# Changing a minibinder against an Acholeplasmataceae bis(5'-nucleosyl)-tetraphosphatase

The target was the asymmetrical bis(5'-nucleosyl)-tetraphosphatase of an Acholeplasmataceae bacterium: MITEKSCGGVVFRSFDSIRQYLLVHMLSGHWSFPKGHMETGESEKETAMREIKEETNLDVDIFPGFRESITYSPRSFVVKEVVYFLCRPIIADVIPQFEEIQGAKWFNFNEALNQLTYQKDRNILQLAEAFINQIK

The starting binder had 72 residues: MSLEEFAKANPRVAELLEKAAELAKRLGPAIQAKAVQKLVDAESRPVSQMLDNVAEIVDELAEERRRRRRRQ

The site included two target loops, one carrying L27 and S28, the other running from S73 to F77. It also took in strand residues H37, Y72 and K80, and an acidic helix bearing E51, E54 and E55. The binder's fourth helix supplied most contacts, while its second and third helices met the loops.

All structures and outcomes here were computed, and none was measured. Each mutant was built on the best design so far, the baseline, and compared with it.

## 1. A55→L + E60→A

In helix 4, A55 grazed target S28, H30 and Y118, while E60 formed salt bridges with target R75 and K80. The mutant was predicted to bind far less avidly than the baseline. It had no reliable pose, so crowding by leucine and loss of the bridges were only possible explanations.

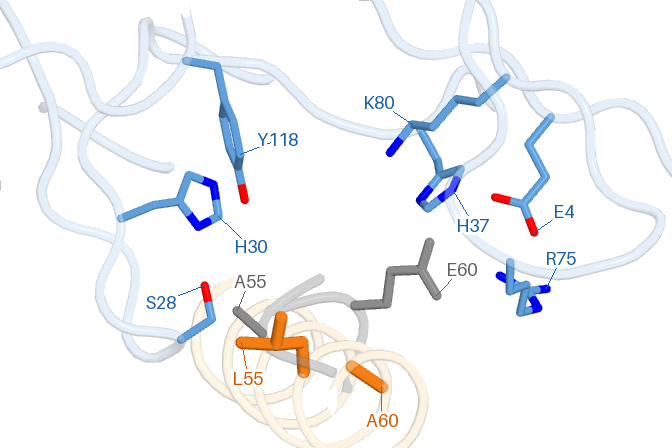
E60→A and A55→L, with old side chains gray, new ones orange and target residues, including S28, R75 and K80, blue. Throughout, dashed lines are the polar contacts of just the one model drawn; the description keeps to bonds found in a majority of the models.

## 2. E63→N + R65→D

Further along helix 4, E63 hydrogen-bonded to target H37, and R65 paired with target E99 and E100. With these changes in place, predicted binding fell. N63 lost H37, D65 made no steady contact, and binder R66 let go of target E51 and E55, suggesting a disturbance that spread to neighbours.

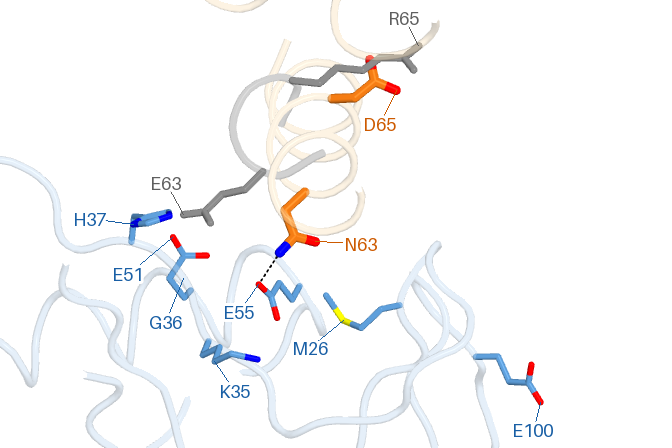
E63→N and R65→D with target H37, E51, E55 and E100.

## 3. L16→R + D59→N

L16 in helix 2 rested on target S28, to which D59 in helix 4 was hydrogen-bonded. With both replaced, the binder's hold was expected to loosen greatly. No dependable pose emerged. An amide may have been a poorer hydrogen-bond acceptor for the serine, or arginine too large beside it.

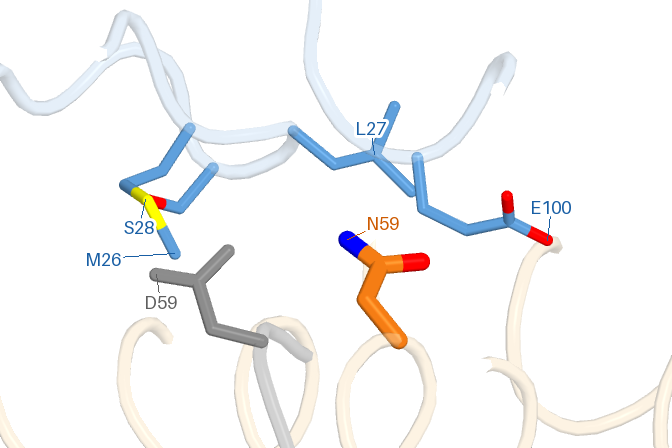
D59→N, overlaid on the baseline pose, with target M26, L27 and S28.

## 4. L16→T + R69→K

Binder L16 touched target S28, and R69, near the binder's end, engaged target F98, E99 and E100. This form was predicted to grip less tightly. Its placement was uncertain. Lysine kept the charge, so the cost may have come from losing arginine's shape or leucine's bulk.

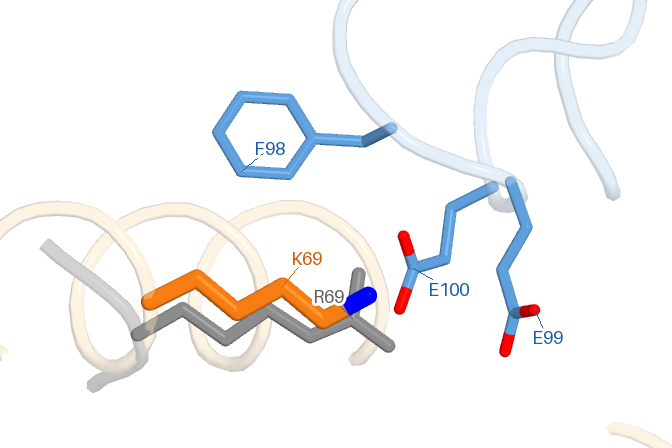
R69→K with target F98, E99 and E100.

## 5. S44→E + R45→M

S44, ending helix 3, hydrogen-bonded to target S76, and R45 in the following loop lay against target R75. The mutant was predicted to bind more avidly and became the baseline.

E44 kept the bond and added packing, M45 lay against target S73 and R75, and binder D41 gained backbone hydrogen bonding to target S76. Removing positive charge beside a target arginine probably helped, although neither change was tested alone.

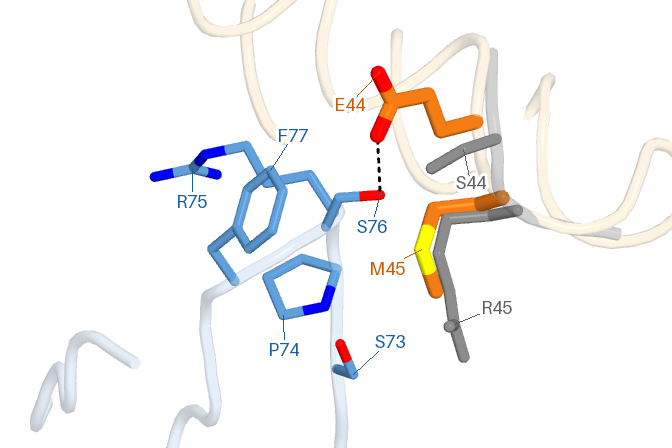
R45→M and S44→E with the target loop from S73 to F77.

## 6. K19→M + E63→H

K19 in helix 2 hydrogen-bonded to the backbone of target L27, and binder E63 held target H37. With the pair in place, computed binding fell. M19 only packed against L27, and H63 turned to target E51 and E55, apparently a poor exchange for the original hydrogen bonds.

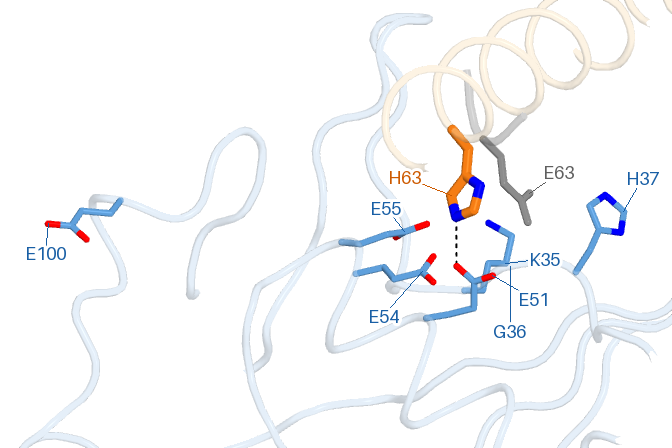
E63→H with target H37, E51 and E55.

## 7. N53→Q + R65→Y

In helix 4, N53 hydrogen-bonded to the target backbone at P74, and R65 did so at E99. Given these changes, the hold was expected to loosen. Both bonds disappeared, as did the bonding from binder D41 to target S76, which suggested a poorer seat on that loop.

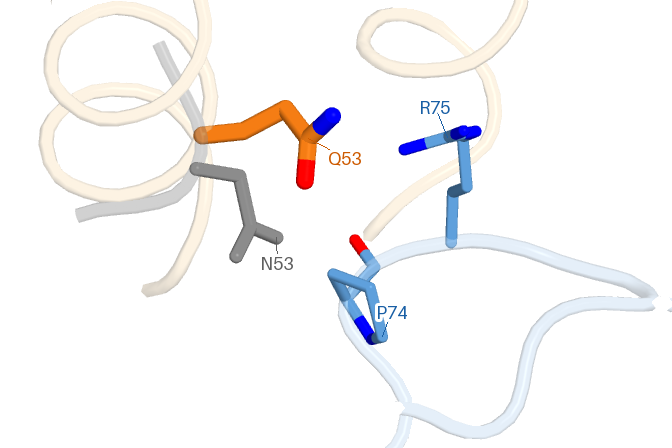
N53→Q with target P74 and R75.

## 8. E63→K + R69→E

Binder E63 held target H37 despite lying near acidic target E51, while R69 paired with target E99. The charge-swapped form gripped less tightly in the prediction. K63 bridged to target E51 and E55 but abandoned H37, and E69 found no steady partner. The new bridges seemingly did not cover those losses.

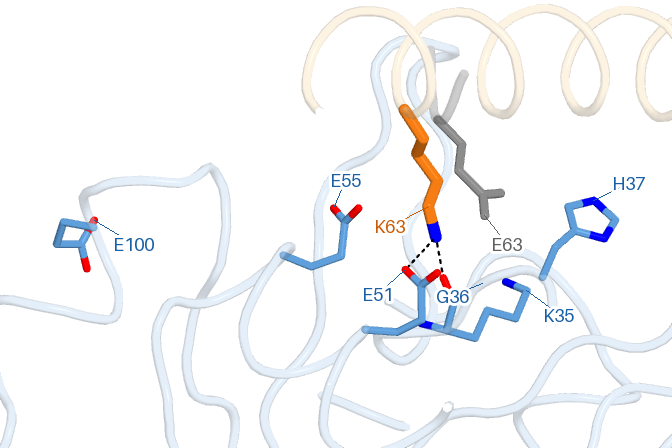
E63→K with target K35, H37, E51 and E55.

## 9. L16→K + A42→L + E44→S + D52→E

On the target, these residues respectively touched S28, brushed R75, bonded to S76 and leaned on Y118. The mutant was expected to bind less avidly. L42 packed against target R75 and E52 reached target K120, but binder R12 and N53 lost hydrogen bonds to the target backbone, perhaps outweighing the gains.

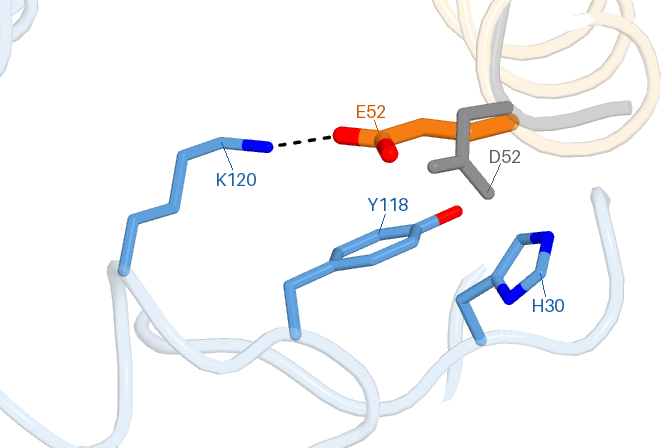
D52→E with target H30, Y118 and K120.

## 10. V36→A + E60→D

V36 in helix 3 had no steady target contact. Binder E60 touched target H37 and bridged to target R75 and K80. With both shortened, predicted binding rose, and this mutant became the baseline.

D60 gave up those contacts and stayed near target E4, while binder R66 regained packing on target E55. The contacts did not readily explain the gain, but the bridges from position 60 appeared dispensable.

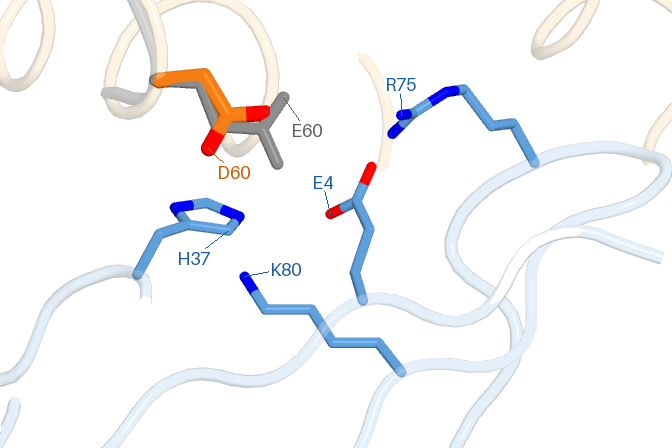
E60→D with target E4, H37, R75 and K80.

## 11. Q49→I + E63→D

Q49 in helix 4 skimmed target S73, while E63 packed against target G36 and H37 and bonded to the histidine's backbone and side chain. With these changes, the modelled hold loosened sharply. Of those interactions D63 kept only the backbone bond, and I49 had no steady contact. Aspartate probably lacked the reach.

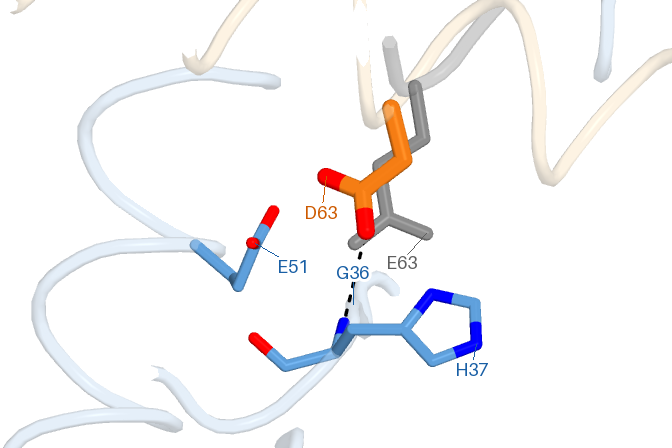
E63→D with target G36, H37 and E51.

## 12. L16→E + R65→D

Binder L16 sat on target S28, and R65 by now only grazed target L27. This form was predicted to grip far less tightly. It could not be placed reliably. Lost leucine packing, or extra negative charge facing a partly acidic site, could have been responsible.

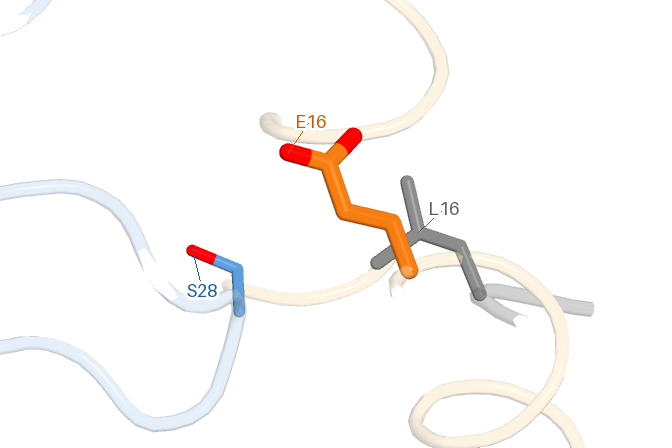
L16→E with target S28.

## 13. L16→S + A55→F + D59→L + E63→L

Binder L16, D59 and, marginally, A55 met target S28, while E63 held target H37. The mutant was expected to bind far less avidly. No trustworthy pose resulted. Leucine side chains cannot supply the hydrogen bonds made at 59 and 63, one plausible cause among several.

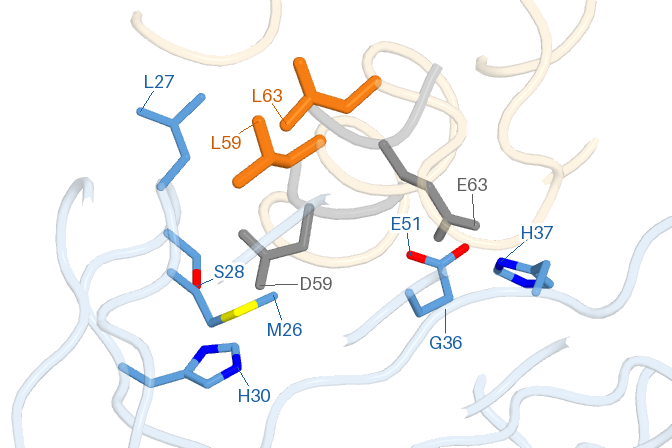
E63→L and D59→L, overlaid on the baseline pose, with target M26, S28 and H37.

## 14. L16→V + R65→I

Binder L16 leaned on target S28, and R65 lay just within reach of target L27. With these branched residues in place, computed binding fell. V16 scarcely reached S28, binder D59 lost its packing there, and I65 had no steady contact. Leucine's length may have helped seat this loop.

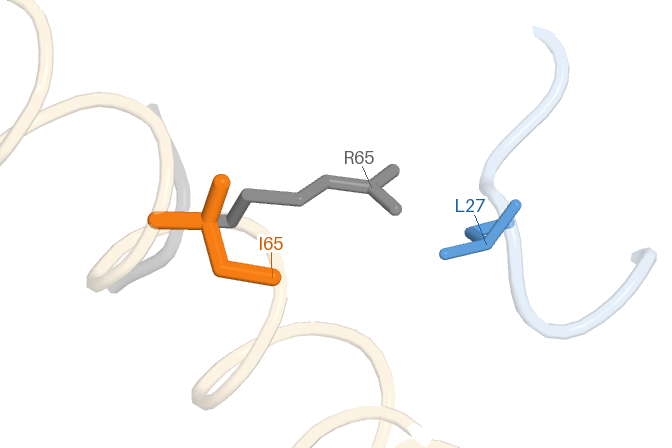
R65→I with target L27.

## 15. K25→R + I31→E + A42→V + N53→A

K25 in helix 2 and I31 in helix 3 had no steady target contacts. A42 brushed target R75, and N53 bonded to the backbone of target P74. With these changes present, the hold was predicted to tighten, and all were carried forward.

A53 lost that bond and binder E44 lost its bond to target S76, but D41 and E44 both gained packing on target F77. The loop may have settled more favourably, though no single change could be credited.

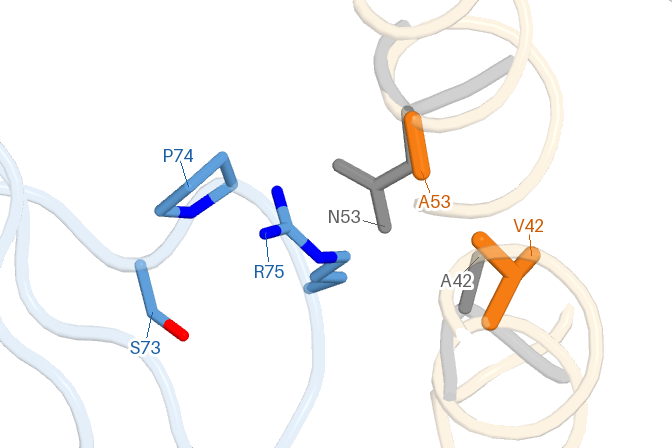
N53→A and A42→V with target S73, P74 and R75.

## 16. D41→T + A53→I

D41 in helix 3 engaged target R75, S76 and F77, whereas A53 hardly met target P74. This form gripped far less tightly in the model. T41 merely brushed R75, I53 added nothing, and binder E56 lost its hydrogen bond to target Y72. Losing the aspartate's fit against the loop was a likely contributor.

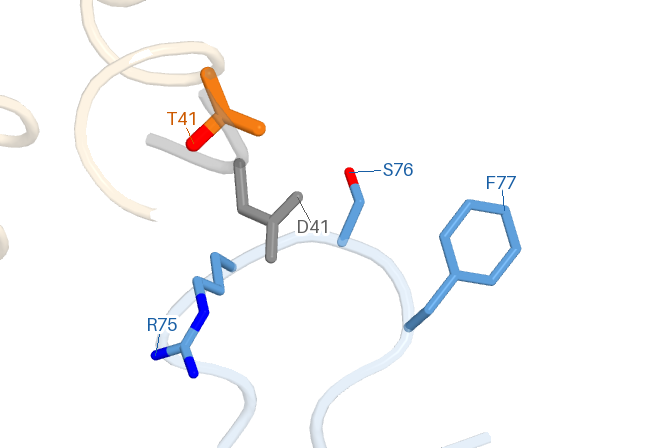
D41→T with target R75, S76 and F77.

## 17. L23→K + E56→Y + R67→Y + R70→K

L23 in helix 2 rested on target L27. In helix 4, E56 held target Y72 and K80, and both arginines paired with target E39. The mutant was predicted to bind far less avidly. With no reliable pose, I could only suspect the combined loss of nonpolar packing and charge pairing.

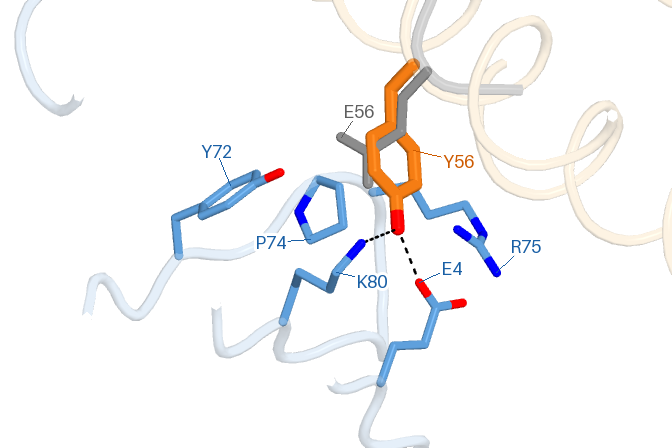
E56→Y with target Y72, R75 and K80.

## 18. D52→P + A53→V + D59→E + R67→M

On the target, these helix 4 residues respectively bonded to Y118, skimmed P74, bonded to L27 and S28, and paired with E39. With the changes in place, predicted binding fell steeply. P52 lost Y118, E59 lost the backbone bonds, M67 lost the salt bridge, and V53 added little. Proline may also have distorted the helix.

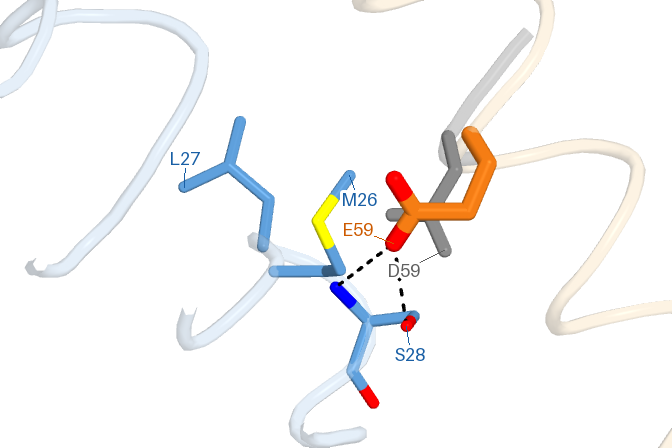
D59→E with target M26, L27 and S28.

## What the target wants from a binder

The best design was mutant 15: MSLEEFAKANPRVAELLEKAAELARRLGPAEQAKAAQKLVDVEEMPVSQMLDAVAEIVDDLAEERRRRRRRQ

It carried K25→R + I31→E + V36→A + A42→V + S44→E + R45→M + N53→A + E60→D. Its interface was confidently modelled, and it was predicted to bind far better than the start.

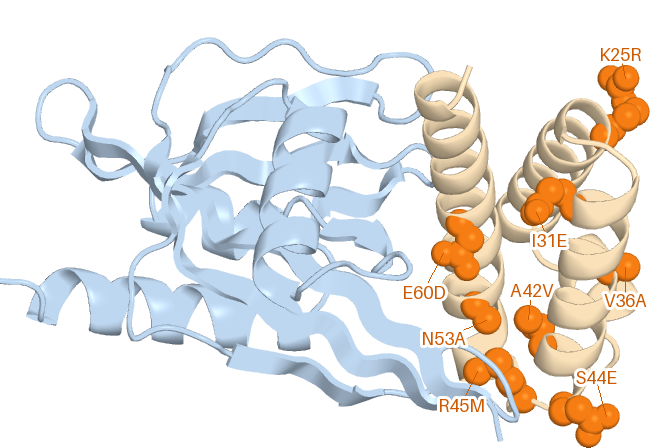
The final complex, with the target pale blue, the binder pale orange and side chains that differ from the start as orange spheres.

The predictions favoured precisely sized acids on helix 4: D59 for target L27 and S28, E63 for target H37, and E56 for target Y72 and K80. They also favoured keeping binder L16 and L23 against the L27 loop, and R66, R67 and R70 facing the target's acidic patch. At the target's R75 loop, they preferred binder D41, E44 and M45, which offer acidic or nonpolar surfaces.

The gains came with changes beside that loop or away from the interface, including shorter side chains at binder positions 53 and 60. The predictions disfavoured every mutant that replaced binder L16, D59, E63 or R65, even when charge was conserved or new salt bridges formed. Since changes always came in groups, each preference for a single position remains an inference.